# Mutating a minibinder against a Heyndrickxia minor capsid protein

The target was a minor capsid protein from Heyndrickxia, or possibly one domain of it.

Target sequence: MISVQVDIGNIPKRIDKAIAYGLYVTSEQVRKDCNYYIPKDQGTLERSSFQASDLQRGEIVWDTPYARRLYYHPEYNFSKDKNPHARGLWFEEAKATRGSQWRTVAQEGVKRGLDRE

Starting binder sequence: QNRFTLNFGIKEFKKKMNKIIEEAIKKVNKEPKDKEDKKKLKEELEKELEKEAKKLFLKFIKKILFYEKDREQ

Here is the predicted structure of the unmutated complex.
């Protein structure tokens, strides 16, 4: 045999799957921690985040006609009847309280994704 | 659109990771040797790429978590 080329054709796919897994578990945790703070009456805002999100692509979406307005207006008086933690800027608040856990989840998620064979 | 979206920008990270993988494959294929050397090189390359993938992913996550400039666009 004069030359044998290294076949690593499945390595890019394995890495891509591991990143997707890490992103999924991280995005899932971020969504959960954000939903701890979202305004709530009938649960439509929270439910839309499960229906509209694509966690494998790292996309978390609160898909209602009012989601963006509530996020960017933390000065609104949000009812605390259904969620005593209700506020705007819920990603900012979740990050401030849980950001180190998100980093840990991301680290462990990618490690686990790469260790799966 | 009145929805609120968090998008972690994985497309840019995947583009950078794919470039690293392509360069590593090219480097390994420059001087293939015998079958045993090829297996050893493949194993070493896998470990290196996994290490780079972890580093890049965590750098991407840190960027999002700490409000890097590309998140405010």
């Amino acid at each position: 045999m004069i030359s044998v080329q290294v076949d690593i054709g499945n390595i890019p796919k394995r890495i891509d799957k591991a990143i997707a897994y890490g992103l999924y578990v991280t995005s899932e945790q971020v969504r959960k921690d954000c939903n701890y703070y979202i305004p709530k009456d009938q649960g439509t805002l929270e439910r839309s985040s499960f229906q509209a999100s694509d966690l494998q692509r790292g996309e978390i979406v609160w898909d209602t006609p009012y989601a963006r307005r509530l996020y960017y207006h933390p000065e609104y008086n949000f009812s605390k009847d259904k969620n005593p933690h209700a506020r705007g800027l819920w990603f900012e608040e979740a990050k401030a309280t849980r950001g180190s856990q998100w980093r840990t989840v991301a680290q462990e998620g990618v490690k686990r994704g790469l260790d799966r064979e | 659109q009145n929805r609120f979206t968090l998008n972690f920008g994985i497309k840019e990270f995947k583009k950078k990771m794919n470039k690293i993988i392509e360069e590593a494959i090219k480097k390994v294929n420059k001087e293939p040797k015998d079958k045993e050397d090829k297996k050893k090189l493949k194993e070493e390359l896998e470990k290196e790429l996994e290490k780079e993938a972890k580093k890049l992913f965590l750098k991407f996550i840190k960027k999002i978590l700490f409000y890097e400039k590309d998140r405010e666009q």

Every structure and outcome described here was predicted by computer, and none was measured.

## Trial 1: F4L, I25Q, E46Y and Y67L

With F4L, I25Q, E46Y and Y67L, the binder underperformed the starting design in silico. In the binder's strand, L4 kept the backbone hydrogen bond to target W62 but traded target A67 and Y72 for R68. Binder Y46 replaced a salt bridge to target R14 with a hydrogen bond, and binder E50 lost its bridge to the same arginine.

Binder Q25 gained a hydrogen bond to the backbone of target V6, and binder L67 reached target F91, but these gains apparently did not compensate. The starting design remained the parent sequence, on which the next mutations were made.

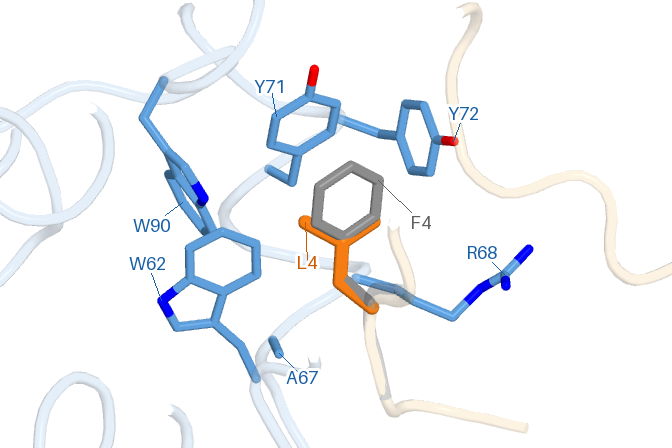
Binder F4L is shown among target W62, A67, R68, Y71, Y72 and W90, with the old side chain gray, the new one orange and target residues blue. The close-ups each come from a single predicted structure, whose polar contacts are dashed; the discussion ignores those that don't recur across predictions.

## Trial 2: E72N

E72N was predicted to be harmless. The glutamate, in the binder's last helix, had no lasting contact with the target, and the asparagine only grazed target Y72. Charge probably mattered little at so peripheral a site, and the mutation was not kept.

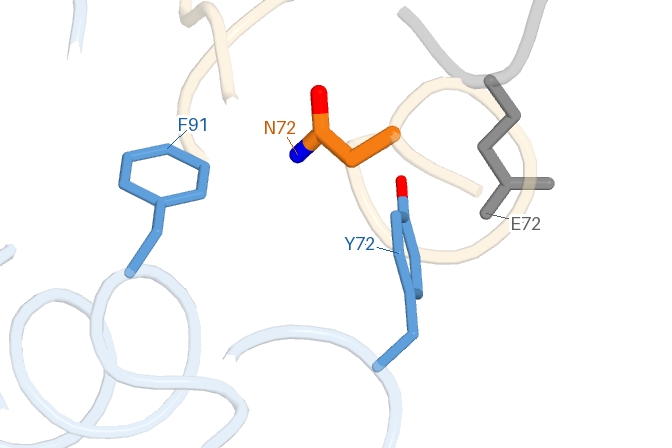
E72N is shown near target Y72 and F91, with the old binder overlaid on the new pose.

## Trial 3: K33Q, A53N and F57Y

Together, K33Q, A53N and F57Y were predicted to be harmful and were dropped. F57, in the binder's second helix, had rested against target I19, G22, L23, A106 and V110. Tyrosine hydrogen-bonded to the backbone of target G22 and L23 but lost the packing against I19 and L23.

Binder N53 pressed a polar amide against target I15, while binder Q33 lost a faint contact with target V4. Polar groups may have suited the hydrophobic surface around target I15 and I19 poorly, though no mutation was tested alone.

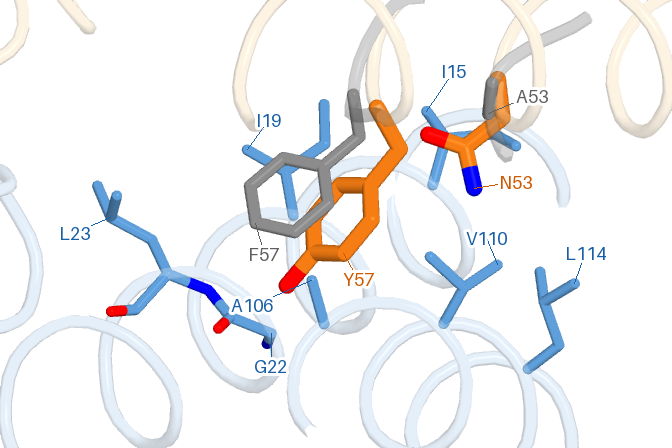
Binder F57Y and A53N are shown with target I15, I19, G22, L23, A106 and V110.

## Trial 4: I21Y

I21Y outperformed the parent sequence in silico by a wide margin. In the binder's first helix, isoleucine had lain against target P12 and I15. Tyrosine gave up I15, kept P12 and added a hydrogen bond to target D16. Nearby contacts also rearranged, with binder K42 reaching target I11 and binder E50 exchanging its salt bridge to target R14 for contact with I15.

Tyrosine plausibly suited this mixed surface by offering a ring to the proline and a hydroxyl to the aspartate. This design became the parent sequence.

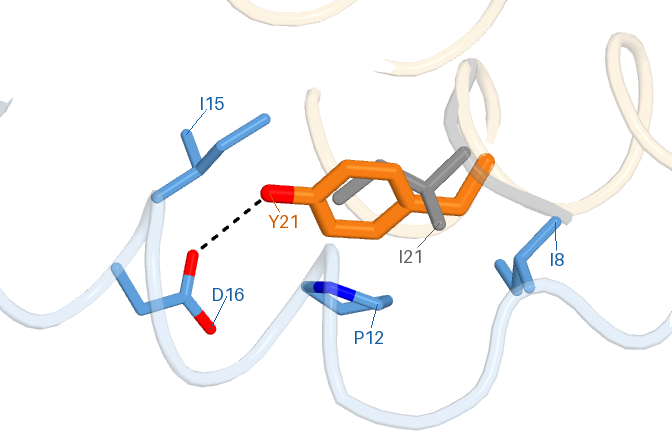
Binder I21Y is shown with target I8, P12, I15 and D16.

## Trial 5: I25L, L45S and L65P

The combination of I25L, L45S and L65P underperformed badly in silico and was discarded. L65, in a binder loop, had touched target F91 and W102, whereas proline held on to neither. Binder S45 lost a light contact with target I8, although binder L25 reached both V6 and I8 on the target.

Proline restricts the backbone and serine removes hydrophobic bulk from a helix, so either could have disturbed the binder's shape as well as its contacts.

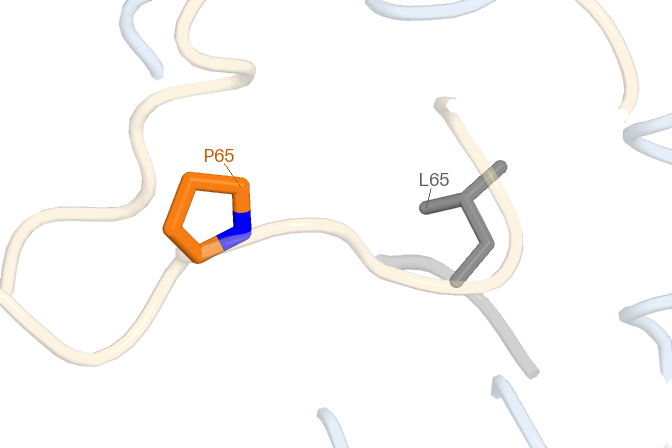
L65P is shown with the old binder overlaid on the new pose and no target residue near enough to draw.

## Trial 6: T5L

T5L made no appreciable difference in silico and was not adopted. Threonine in the binder's strand had contacted target E59 and V61, and leucine retained only E59. Extra hydrophobic bulk seemed to offer nothing here.

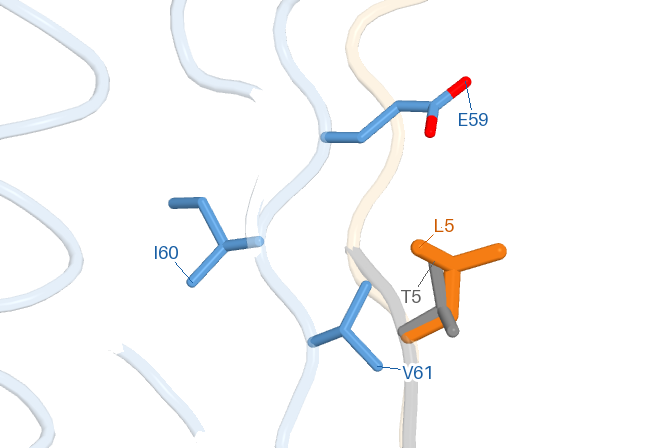
Binder T5L is shown beside target E59, I60 and V61.

## Trial 7: F4L, E46D, L65I and R71Q

F4L, E46D, L65I and R71Q were predicted to be very harmful as a group, so the parent sequence stood. Binder L4 stayed paired with target W62 but lost target A67 and Y72. The shorter D46 of the binder lost target I11 and the salt bridge to R14, and binder I65 let go of target F91 and W102. Binder position 71 had no stable contact in either form. Several patches lost contacts at once, leaving the cost of each unknown.

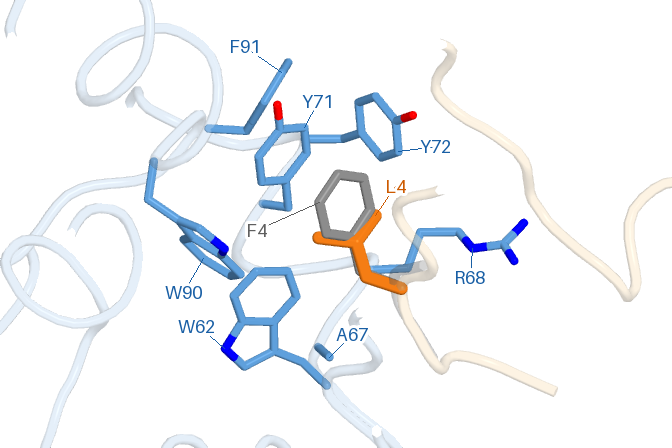
Binder F4L is shown with target W62, A67, Y71, Y72, W90 and F91.

## Trial 8: F4L, E46D and R71K

A binder carrying F4L, E46D and R71K greatly underperformed in silico and was set aside. Binder L4 again lost target A67 and Y72 while picking up R68, and nearby binder L6 lost its packing against target I60. Binder D46 kept target I11 without bridging to R14, and binder K71 stayed clear of the interface.

Since binder L65 was unchanged, a large drop did not require mutating it. The recurring F4L was a reasonable suspect, as leucine may fill an aromatic cluster less well than a flat ring does.

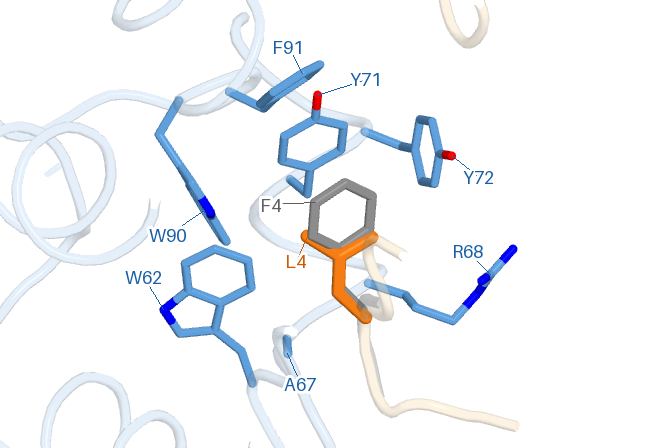
Binder F4L is shown against target W62, A67, R68, Y71, Y72 and W90.

## Trial 9: R71Q

On its own, R71Q was predicted to be harmless. Neither side chain made a persistent target contact from the binder's last helix, which suggested that the drop in trial 7 came from the other mutations. The parent sequence kept its arginine.

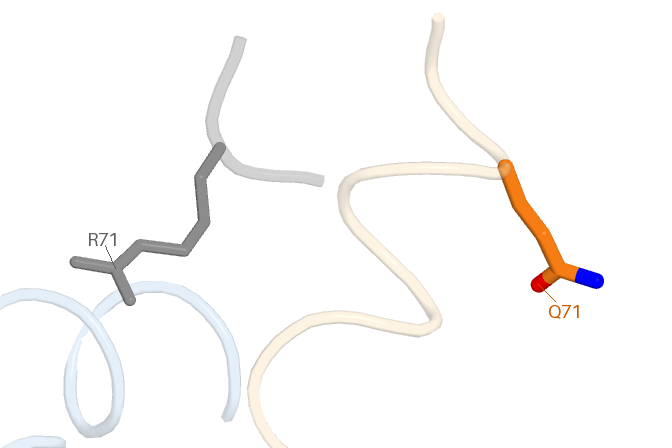
R71Q is shown with the old binder superimposed on the new pose and no target residue within drawing range.

## Trial 10: L6Y, Y21R and R71D

The set L6Y, Y21R and R71D underperformed severely in silico and was rejected. The mutant could not be placed reliably on the target, so only the old contacts offered clues. Binder L6 had nestled among target I60, W62 and F91, where tyrosine might have been too large or too polar. Y21R removed the binder ring that had lain against target P12. Neither explanation was tested separately.

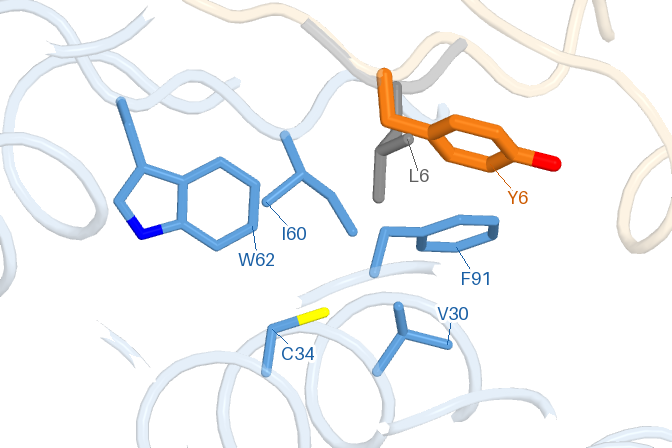
Binder L6Y is shown with target V30, C34, I60, W62 and F91.

## Trial 11: F4L, A53E, F57I and L58N

Combining F4L, A53E, F57I and L58N was predicted to be strongly harmful, and none was carried forward. Of the broad patch that binder F57 had covered, isoleucine retained only target V110. Binder N58 exchanged packing against target A106 and Q107 for a hydrogen bond to R103, and binder E53 brought a charge near target I15, I19 and V110.

Binder L4 lost target Y72, and the binder as a whole shifted. Eroding the second helix's hydrophobic face probably contributed, although F4L clouded the comparison.

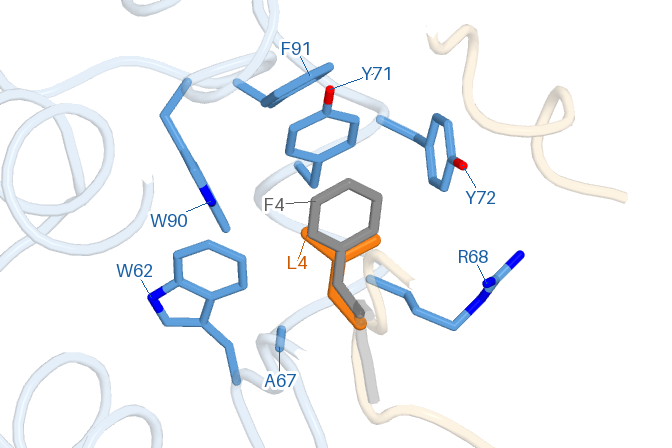
Binder F4L is shown amid target W62, A67, R68, Y71, Y72 and W90.

## Trial 12: E46P

E46P performed on a par with the parent sequence in silico and was not kept. Proline, despite its tendency to disrupt helices, preserved the contact with target I11. The salt bridge to target R14 disappeared, but binder E50 formed one instead, perhaps compensating. Binder Y21 also lost its hydrogen bond to target D16, suggesting that this bond alone did not account for the gain in trial 4.

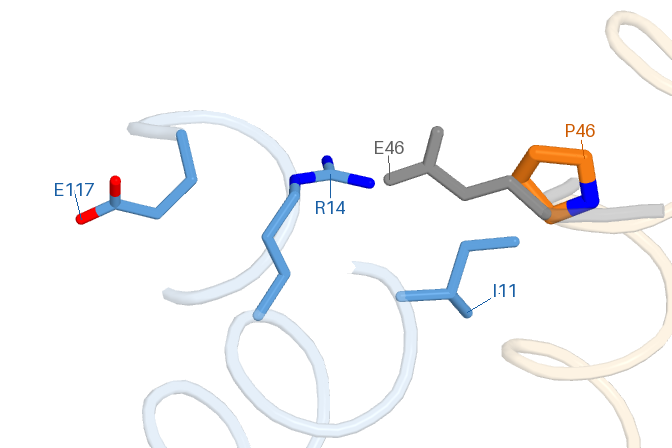
Binder E46P is shown with target I11, R14 and E117.

## Trial 13: Q1S, F8V, E46D and K54M

Q1S, F8V, E46D and K54M were jointly predicted to be helpful, and all entered the parent sequence. In the binder's second helix, M54 kept target V110 and added Q107, a plausible fit for a flexible, nonpolar side chain. In the loop after the binder's strand, V8 lost target S27 but kept L23 and the backbone hydrogen bond to G58. Binder position 1 only brushed target R68, before and after.

Binder D46 lost target I11 and R14, while binder K14 gained a salt bridge to target D16. These mixed changes did not reveal the source of the gain. E46D was evidently tolerable here, however, which strengthened the suspicion against F4L in trials 7 and 8.

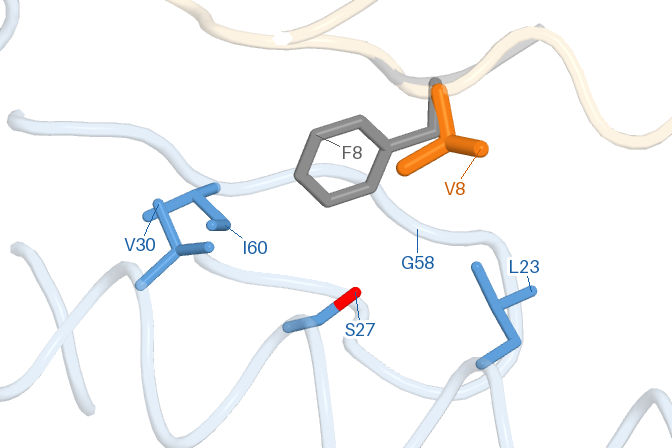
Binder F8V is shown with target L23, S27, V30, G58 and I60.

## Trial 14: R3Q, F4Y, I10L and E50W

With R3Q, F4Y, I10L and E50W, the binder heavily underperformed the new parent sequence in silico and was abandoned. No trustworthy bound arrangement emerged, so the cause remained uncertain. Binder R3 and E50 had formed salt bridges to target D63 and R14, respectively, which their replacements could not make. Binder I10 had touched target L23 and R57. A hydroxyl on binder F4 might have crowded the target's aromatic cluster, and tryptophan might have been too bulky beside target I15 and L114.

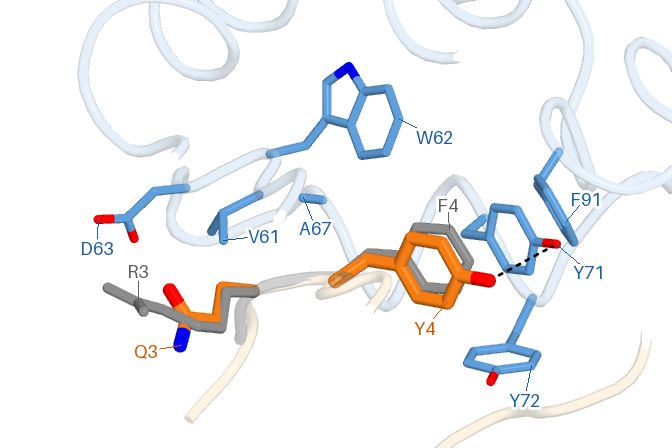
Binder F4Y and R3Q are shown with target V61, W62, D63, Y71, Y72 and F91.

## Trial 15: P32A, E50Q and E72N

The design with P32A, E50Q and E72N outperformed the parent sequence in silico and replaced it. Binder Q50 gave up the salt bridge to target R14 but stayed against I15 and L114, where a neutral side chain may have been easier to bury. Binder A32, like the loop proline before it, made no stable contact, and binder N72 only skimmed target R68.

Elsewhere, binder Y21 regained its hydrogen bond to target D16, and binder I25 returned to target I8. E72N had been neutral in an earlier background, which pointed toward E50Q or P32A without separating them.

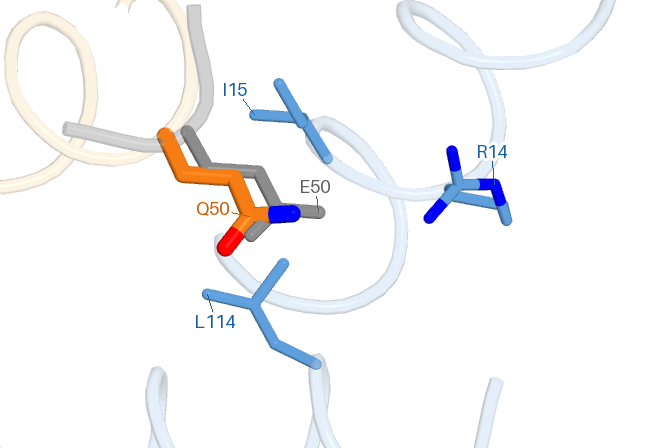
Binder E50Q is shown with target R14, I15 and L114.

## Trial 16: L49F

L49F was predicted to be highly harmful and was not retained. Leucine in the binder's second helix had touched target I11, and phenylalanine reached P12 and I15 as well. However, binder Y21 left target D16 for N10 and I11, and binder K42 lost target I8. The larger ring probably crowded its neighbors, gaining contacts at the expense of the surrounding fit.

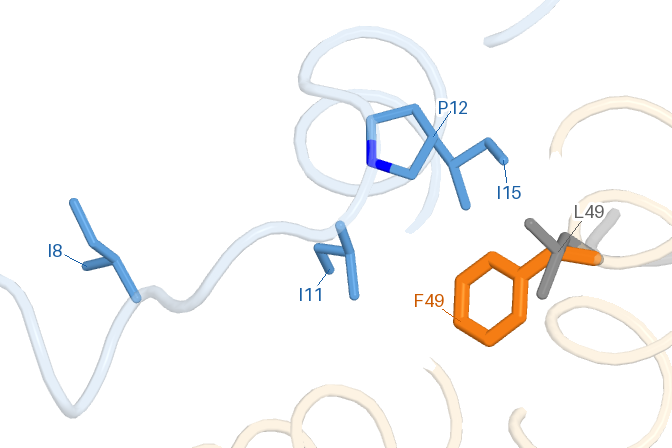
Binder L49F is shown with target I8, I11, P12 and I15.

## The resulting design

The best design came from trial 15 and far outperformed the starting binder in silico, with a confidently predicted interface. It carried Q1S, F8V, Y21 in place of isoleucine, P32A, E46D, E50Q, K54M and E72N.

Final binder sequence: SNRFTLNVGIKEFKKKMNKIYEEAIKKVNKEAKDKEDKKKLKEELDKELQKEAMKLFLKFIKKILFYEKDRNQ

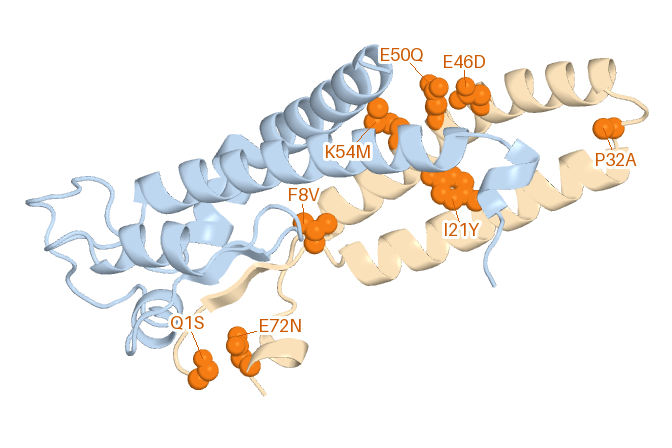
The whole final complex is shown with the target pale blue, the binder pale orange and the side chains that differ from the start as orange spheres.

## What the predictions favored for this target

The predictions favored a binder strand and adjoining loop whose backbone paired with target W62, I60 and G58 through positions 4, 6 and 8. Phenylalanine at binder position 4 sat among target W62, Y71, W90 and F91, with leucine at 6 beside it, while valine sufficed at 8. Every design that replaced F4 or L6 underperformed, although each also carried other mutations.

Against the target's helices, the favored binder face was largely hydrophobic. Binder F57 covered the patch around target I19, L23, A106 and V110, supported by binder L49, M54, L58 and I61, with a neutral Q50 alongside and L65 in the following loop. Tyrosine at binder position 21, facing target P12 and D16, gave the clearest predicted gain from a single mutation. Binder positions 5, 46, 71 and 72 tolerated the single mutations tried, and no particular salt bridge to target R14 appeared essential.

The predictions argued most directly against a bulky ring at binder position 49. More tentatively, they disfavored smaller or more polar side chains at 4 and 57, tyrosine at 6, polar residues at 53 and 58, and proline or isoleucine at 65.